Side-chain substitutions in a minibinder against an archaeal cofactor biosynthesis protein

The site posed a problem of mixed chemistry. A helical stretch rich in nonpolar side chains lay among loops and helices bearing both acidic and basic groups, so a binder had to cover a greasy surface while accommodating charges of either sign nearby. The target was an archaeal dinitrogenase iron-molybdenum cofactor biosynthesis domain-containing protein, and the binder was a helical miniprotein of 94 residues. Every structure and binding outcome reported here was computed rather than measured.

Target sequence: MLPSFPFMRFAFATDDGIEFTKEHFGSAKYYLIYECDENKNFKFIEKVENCTGEEEKHGDEKKARNVMKFMEERNVKVFVGAAMGPNIVFIRKRFVPVISRIKRIEEAIEKIDVDEIEKEAEKPFGKERKIIYIKP

Starting binder sequence: GEEEEDEDDEESVQLARRLNRFYYLYRYLRRHGLEDEIEALYADSRPDLEAFARVLGHEPDEENLASVRREFERIADDAAGSDSDEELARKIAA

This is the structural model for those sequences.
Amino acid sequence: MLPSFPFMRFAFATDDGIEFTKEHFGSAKYYLIYECDENKNFKFIEKVENCTGEEEKHGDEKKARNVMKFMEERNVKVFVGAAMGPNIVFIRKRFVPVISRIKRIEEAIEKIDVDEIEKEAEKPFGKERKIIYIKP
Amino acid sequence: GEEEEDEDDEESVQLARRLNRFYYLYRYLRRHGLEDEIEALYADSRPDLEAFARVLGHEPDEENLASVRREFERIADDAAGSDSDEELARKIAA
């Protein structure tokens, strides 16, 4: 049986790799995937490109659902962004939604309350995760 | 997990769809200074905004609805340089 608290993966929505995107989470150009270990150290894993569907012109909810599926395949449990927009309504049933008031991702990482996030990540599918904020 | 639980998510997806449309309409109206239309939009969207407040963990009283409004305005301000009018129109229609 695997440990109850394996390393958690976080996706950070960005357009430049430095600051959070100003768009809703699902519309970022890239996502930075970090893994948080049991000592609360964050390790960068990869930067992934979002397939922005300009030619498809899908609504924001469809884009967000595609990102959610993509991130589930990568064992991401936590979404971090400056804005989730209305899609947070269904995102929070599967992922821990974290909204950062801090613009720079590396600064936001320093302020993450991993224990609070772990508690929410343990909830079963369909149970609404608490919305967690990162403040300066 | 391959099964989406479509029934469990349908109500939430539809609320999100209506609120996304509300958000892009708001951005268009605000960009063009259409204040009367903004107030009409908020009035027409009130049931969805009340549902959204509850999602955020708040009773939908006037103070909390004003807070929701300020949050949409903050997000809109952060995105103000994004999207042409044509792009906003497409997002509204989506």
């Amino acid at each position: 049986m695997l440990p109850s608290f394996p390393f958690m993966r976080f996706a950070f929505a960005t357009d430049d790799g430095i600051e959070f995107t100003k768009e809703h989470f699902g519309s970022a150009k890239y996502y930075l995937i970090y893994e948080c270990d049991e000592n609360k150290n964050f390790k960068f894993i990869e930067k992934v490109e979002n397939c922005t569907g300009e030619e498809e012109k899908h609504g924001d909810e469809k884009k967000a659902r595609n990102v959610m599926k993509f991130m589930e395949e990568r064992n991401v449990k936590v979404f971090v962004g400056a804005a989730m927009g209305p899609n947070i309504v269904f995102i929070r049933k599967r992922f821990v939604p974290v909204i950062s008031r801090i613009k720079r991702i590396e600064e936001a990482i320093e302020k993450i309350d991993v224990d609070e996030i772990e508690k929410e990540a343990e909830k079963p599918f369909g149970k609404e995760r608490k919305i967690i904020y990162i403040k300066p | 997990g391959e099964e989406e639980e479509d029934e469990d998510d349908e109500e939430s997806v539809q609320l999100a769809r209506r609120l996304n449309r509300f958000y892009y309409l708001y951005r268009y109206l605000r960009r063009h200074g259409l204040e009367d239309e903004i107030e009409a939009l908020y009035a027409d969207s009130r049931p969805d905004l009340e549902a959204f407040a509850r999602v955020l963990g708040h009773e939908p009283d006037e103070e909390n609805l004003a807070s929701v409004r300020r949050e949409f305005e903050r997000i809109a301000d952060d995105a103000a340089g994004s999207d042409s009018d044509e792009e906003l129109a497409r997002k509204i229609a989506a």

In the starting model, binder helix 1 ran along target D60, E61, P86, V89 and F90, while helices 2 and 3 also reached P86 and its neighbors. Each step was compared with the reference, meaning the best design up to that point. All substitutions were in the binder.

Step 1. Binding to the target under L19->Y was predicted to be severely impaired. Binder L19, in helix 1, had packed against target P86, whereas the tyrosine variant could not be placed on the target with confidence. A larger ring with a polar hydroxyl probably did not fit the space beside the proline, although no reliable structure was available to confirm this. The starting design remained the reference.

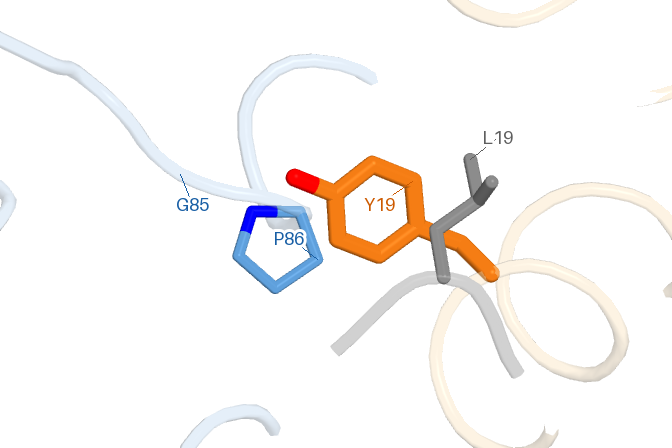
L19->Y beside target G85 and P86, with the old side chain in gray, the new one in orange and target residues in blue. Here and below, any dashes link polar atoms that lie close in one sampled model; only those that persist from model to model count as bonds in the text.

Step 2. After D83->L, the binder was expected to bind more tightly. Binder D83, in a loop, had held its negative charge close to that of target E23, and leucine instead packed against this glutamate. Elsewhere, binder R74 came to pack on target R101 and binder A79 on target K22, while binder K91 formed a salt bridge with target D60. The gain plausibly came from exchanging a repulsion for contact with the hydrocarbon part of the glutamate side chain. The variant became the reference.

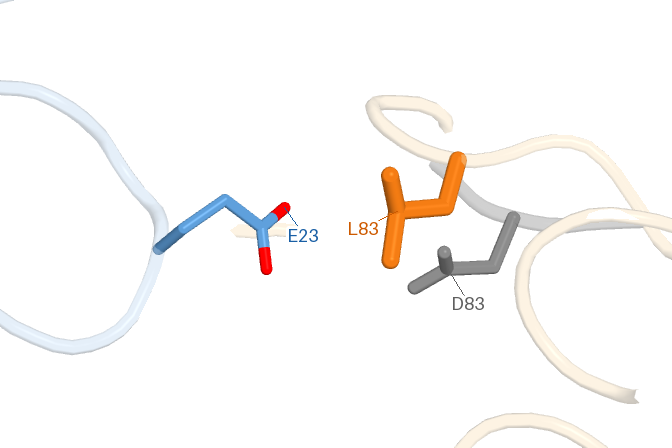
D83->L shown with target E23.

Step 3. Variant Y23->E showed a large gain in predicted affinity. Binder Y23, in helix 1, had only packed against target H24. Glutamate kept that packing and added a hydrogen bond to the histidine, and a salt bridge appeared between binder D9 and target K93. A carboxylate is a good acceptor for an imidazole NH, which probably made it the better partner at this loop. The substitution was carried forward together with L83.

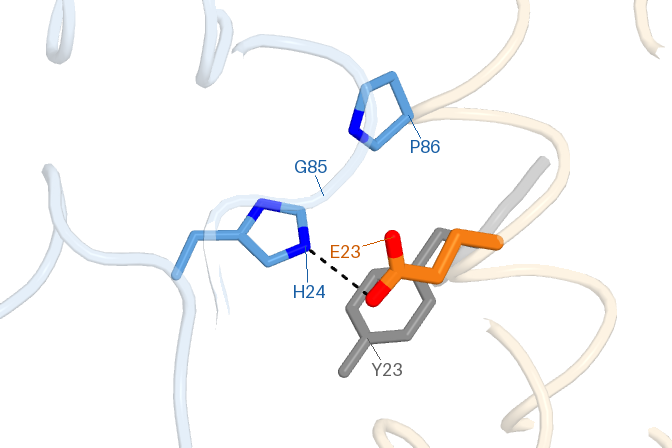
Y23->E shown with target H24, G85 and P86.

Step 4. According to the prediction, F72->L made the binder much worse at holding the target. Binder F72, in helix 3, had rested on target P86, but leucine only grazed it. Aromatic faces pack well against proline rings, and the shorter aliphatic side chain apparently lacked the reach and flat surface to do the same. F72 was retained.

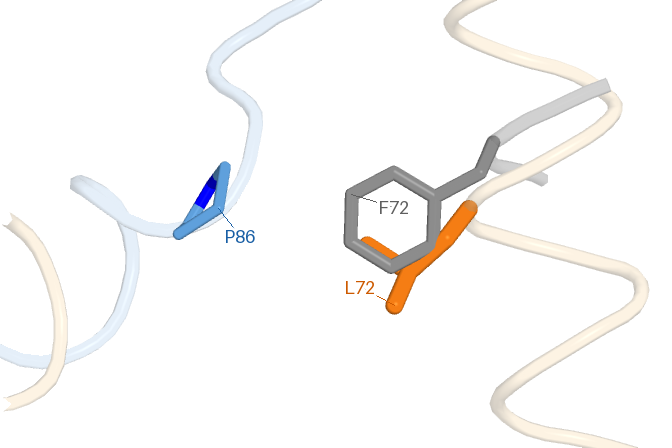
F72->L shown with target P86.

Step 5. Modelled binding under L83->N was strongly impaired. The leucine in the binder loop had packed on target E23, while asparagine made no lasting contact with the target. Binder R74 also lost a hydrogen bond to the backbone of target A82, and binder A79 lost its packing on target K22. Since asparagine is neutral, the result suggested that leucine had done more than remove the original aspartate's charge: its nonpolar contact seemed to help seat this part of the binder. L83 stayed in the reference.

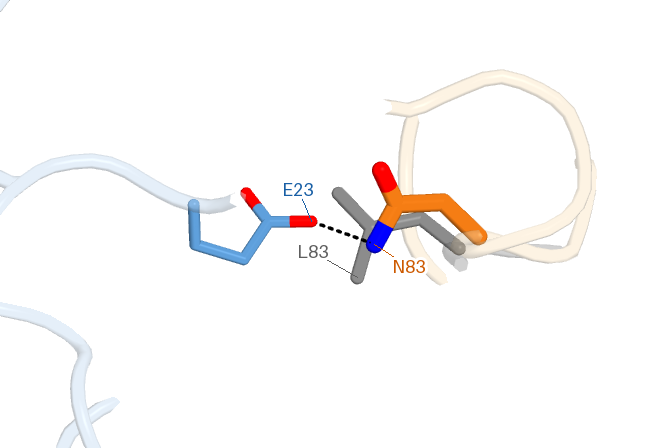
L83->N shown with target E23.

Step 6. After A79->P, the binder was predicted to bind far more loosely. Binder A79, in helix 3, had lain against target K22, and the proline variant yielded no trustworthy arrangement of the complex. Proline lacks the backbone NH needed for helical hydrogen bonding, so it may have distorted the helix and displaced the loop that followed. The substitution was discarded.

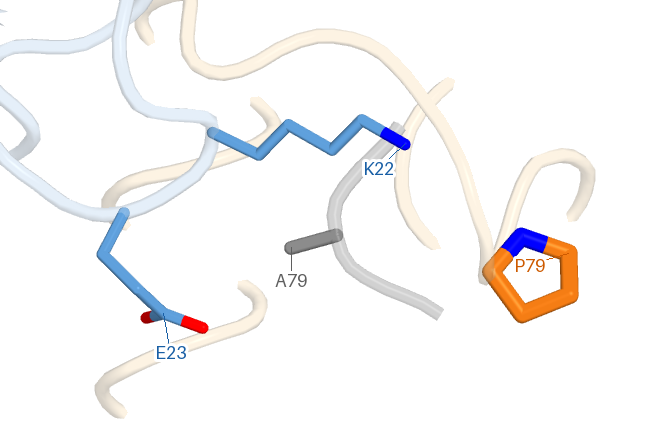
A79->P, with the variant laid onto the earlier design's pose, shown with target K22 and E23.

Step 7. The variant combining V55->T and K91->N showed a gain in computed affinity. In binder helix 2, V55 had packed on target V89 and made a backbone hydrogen bond to target R92; threonine kept only the hydrogen bond. In helix 4, binder K91 had formed a salt bridge with target D60 but also sat near the like charge of target K63, and asparagine had no persistent target contact. Relief of that repulsion may have helped, but the contacts gave no clear explanation, and neither substitution could be credited alone. Both entered the reference.

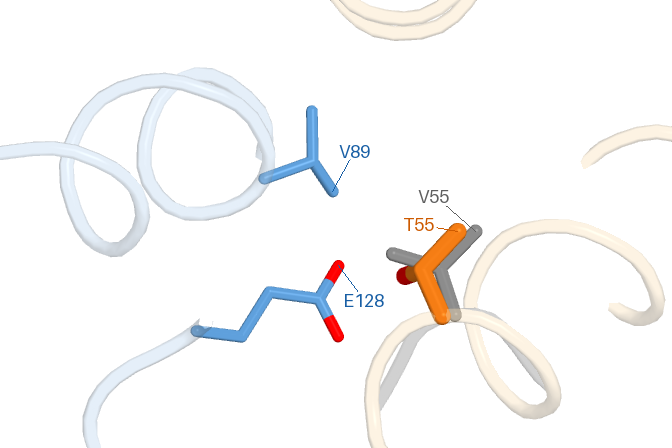
V55->T shown with target V89 and E128.

Step 8. In the prediction, Y24->F left the binder about as good at holding the target as before. Binder Y24, in helix 1, had both packed against target D60 and donated a hydrogen bond to it. Phenylalanine kept the packing without the bond. The hydroxyl therefore seemed to add little, perhaps because water competes effectively for such polar groups. With no advantage from the change, the reference kept Y24.

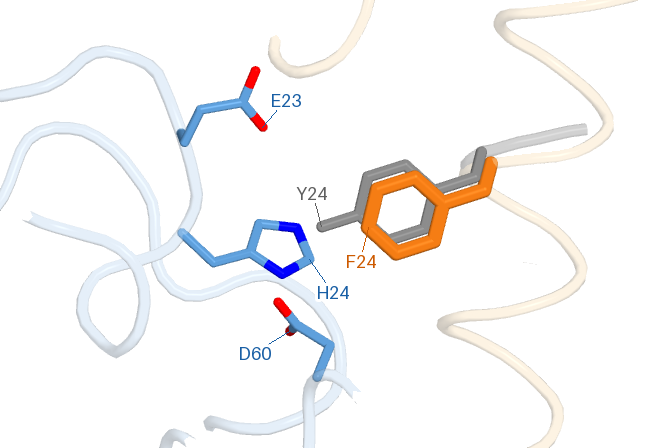
Y24->F shown with target E23, H24 and D60.

Step 9. Binding under A16->L was predicted to be heavily impaired. The methyl group of binder A16, in helix 1, had fitted against target P86 and F90, and with leucine the model found no dependable binding position. The helix probably approached the target too closely here to admit a larger side chain, even one well matched to a nonpolar surface. A16 was kept.

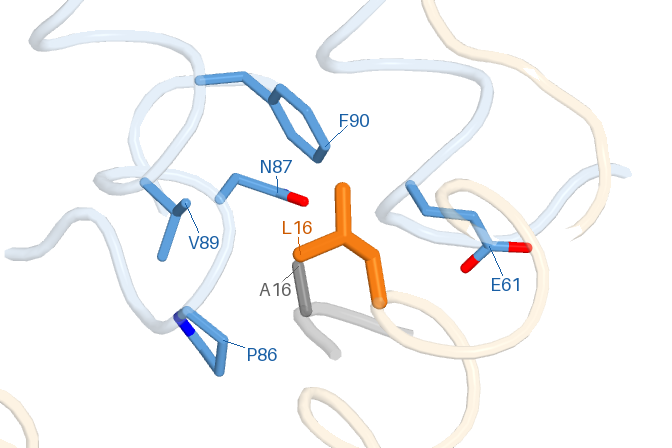
A16->L shown with target E61, P86, N87, V89 and F90.

Step 10. After L56->Y and D78->E, the binder was expected to bind more loosely. Binder L56, in helix 2, had only brushed target R92 and I131, whereas tyrosine packed on I131. In helix 3, binder position 78 made marginal contact with target K22 as either aspartate or glutamate. These contacts did not account for the loss, which could not be assigned to either substitution. Neither was adopted.

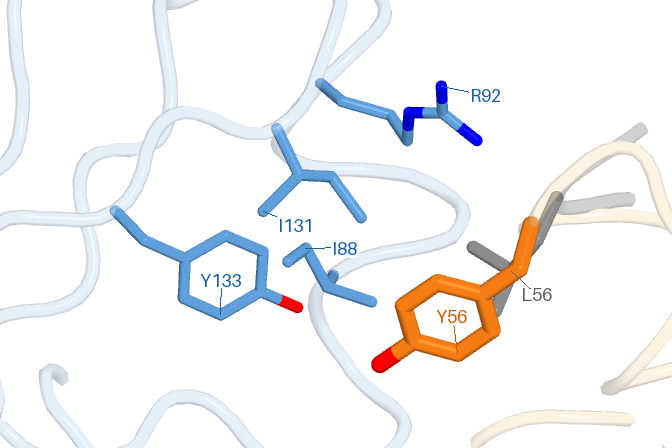
L56->Y shown with target I88, R92, I131 and Y133.

Step 11. The variant carrying E2->H and E23->L showed a large loss in predicted affinity. Binder E2, in the N-terminal loop, had scarcely reached target R94, and histidine made no stable contact. At binder position 23, leucine gave up the glutamate's hydrogen bond and packing with target H24 and lay on target P86 instead. Binder E5 gained packing on target F125, while binder L83 lost its contact with target E23. Loss of the histidine interaction was a plausible cause, but the paired change did not isolate it. The reference was unchanged.

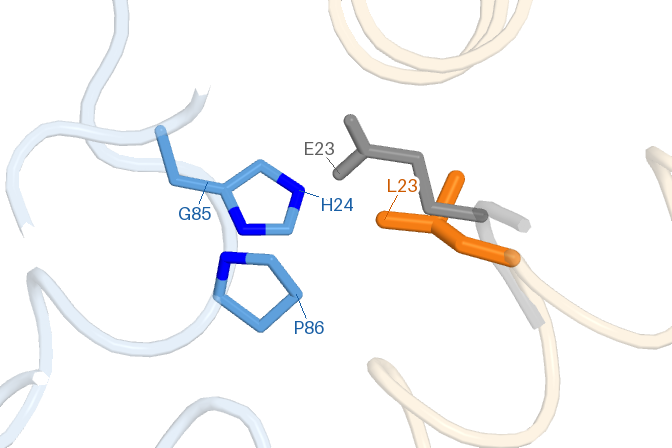
E23->L shown with target H24, G85 and P86.

Step 12. According to the prediction, E23->I made the binder far worse at holding the target. Binder E23 had been hydrogen-bonded to and packed against target H24, and the isoleucine variant had no reliably placed complex. Isoleucine cannot form that bond, and its branching close to the backbone is less suited to a helix. Together with the tyrosine and leucine variants, this suggested that the position favored a hydrogen-bond acceptor of suitable reach over hydrophobic bulk. Glutamate was retained.

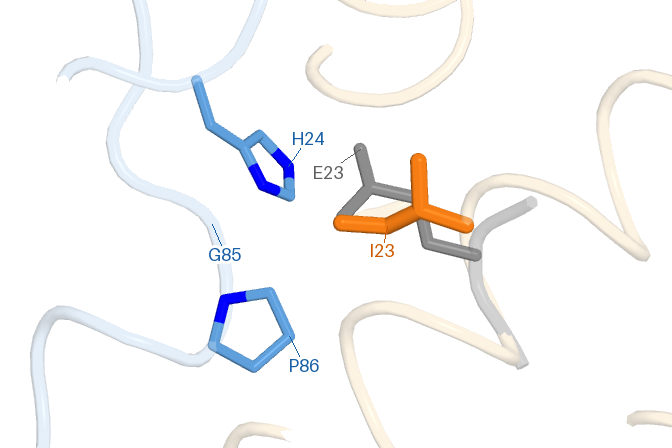
E23->I, with the variant laid onto the earlier design's pose, shown with target H24, G85 and P86.

Step 13. Computed binding under Y24->K was greatly impaired. Lysine replaced the packing and hydrogen bond of binder Y24 with a salt bridge to the same partner, target D60. Binder E23 also ended up near D60, bringing like charges together. Because phenylalanine had been tolerated, the aromatic ring appeared to be the useful feature, and an ion pair from a flexible side chain did not make up for it. Y24 remained in place.

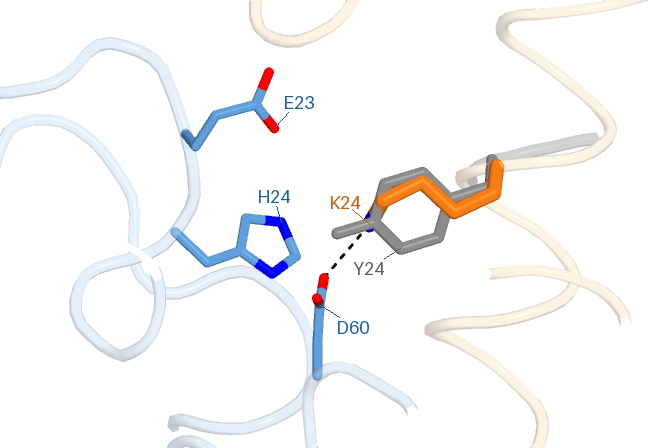
Y24->K shown with target E23, H24 and D60.

Step 14. After N20->Y, the binder was predicted to bind much more weakly. Binder N20, in helix 1, had packed on target D60 and P86 and hydrogen-bonded to target N87. Tyrosine preserved these interactions and extended the packing to target H24, E61 and N87; binder E5 and L56 also gained contact with target F125 and I131, respectively. However, binder F52 and F72 both came off target P86, and binder L83 came off target E23. The large ring seemed to act as a wedge, making contacts of its own at the expense of those from other helices. The variant was rejected.

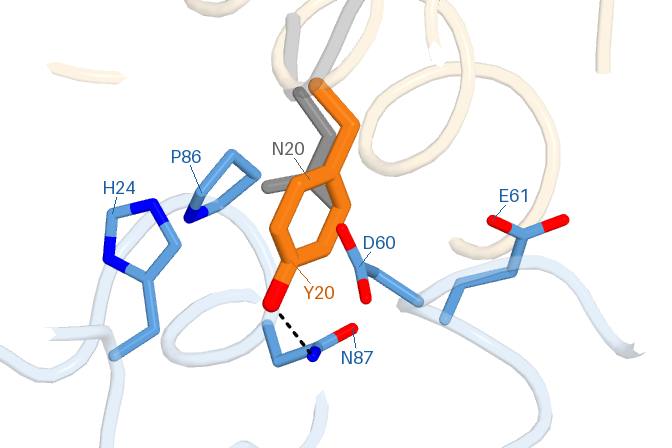
N20->Y shown with target H24, D60, E61, P86 and N87.

Step 15. Variant I75->K showed a loss in modelled affinity. Binder I75, in helix 3, had packed on target A83, while lysine only skimmed target A83, G85 and P86. These residues offered no acidic side chain to pair with the new charge, so a compact hydrophobic group was probably the better match. I75 was kept.

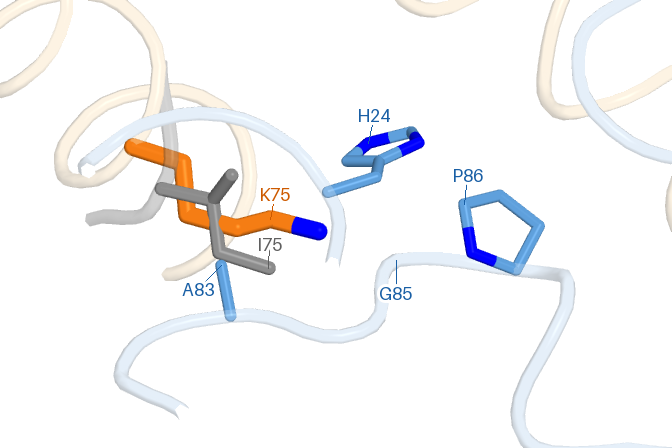
I75->K shown with target H24, A83, G85 and P86.

Step 16. The prediction indicated that R27->E made the binder much worse at holding the target. Binder R27, in helix 1, had formed a salt bridge with target E23, and no credible docked structure emerged for the glutamate variant. Reversing the charge presumably turned an attraction into a repulsion, at the same target residue that had faced aspartate 83 of the starting binder. The reference kept R27.

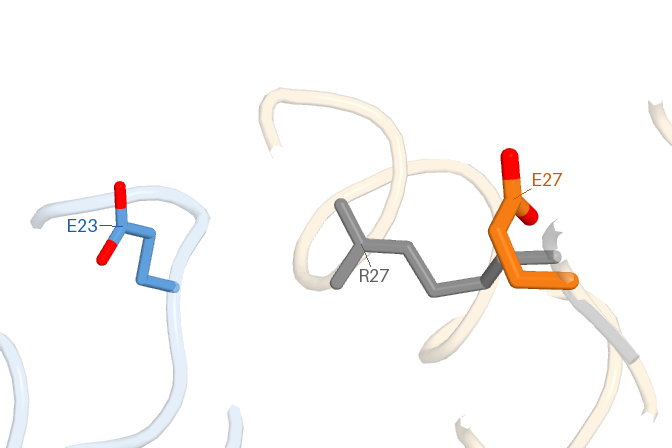
R27->E shown with target E23.

Step 17. Binding under F72->L together with I75->T was predicted to be impaired. Both positions lay in binder helix 3. Leucine lost the phenylalanine's packing on target P86 and made no steady contact, while threonine only lightly touched target A83, on which isoleucine had packed. Reduced nonpolar coverage was the likely cause. The penalty was milder than for F72->L alone in step 4, but the references differed and the contacts did not explain the difference. Neither substitution was kept.

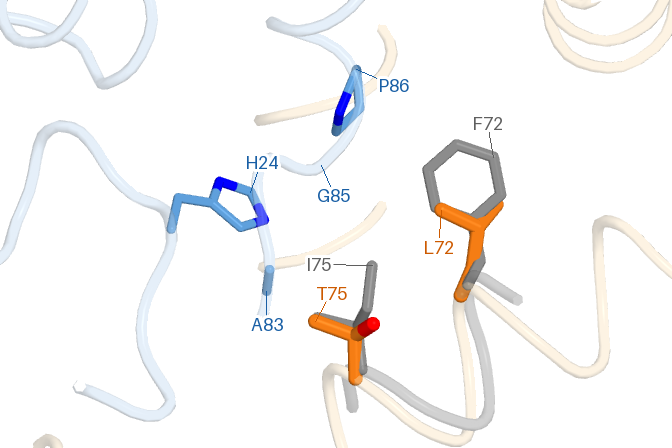
I75->T and F72->L shown with target H24, A83, G85 and P86.

The best design overall was the reference established in step 7, which carried Y23->E, V55->T, D83->L and K91->N. It had a confidently modelled interface and was predicted to bind far better than the starting design.

Final binder sequence: GEEEEDEDDEESVQLARRLNRFEYLYRYLRRHGLEDEIEALYADSRPDLEAFARTLGHEPDEENLASVRREFERIADDAAGSLSDEELARNIAA

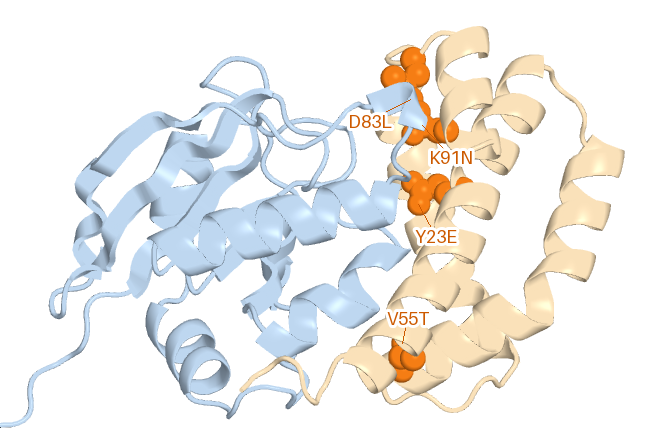
The whole final complex, with the target in pale blue, the binder in pale orange and the side chains that differ from the start as orange spheres.

Overall, the predictions favored a close fit around target P86, with a small side chain at binder position 16, leucine at 19, a compact polar residue at 20 and an aromatic ring at 72. Binder F52 also packed there but was never varied. Beside this patch, they favored hydrophobic I75 against target A83 and an aromatic residue at binder position 24 against target D60, with the hydroxyl optional. At the target's K22 to H24 loop, the preferred binder residues were glutamate at 23 to hydrogen-bond with H24, arginine at 27 and leucine at 83 to meet target E23, and alanine at 79 against K22. T55 and N91 were supported only as a pair.

The predictions disfavored added bulk at binder positions 16, 19 and 20, acidic side chains facing target E23, proline at 79, and the exchange of well-packed aromatic or hydrophobic residues for lysine or smaller side chains. A new contact or salt bridge did not by itself raise predicted affinity; the models favored designs that kept both the packing around target P86 and the contacts with the K22 to H24 loop.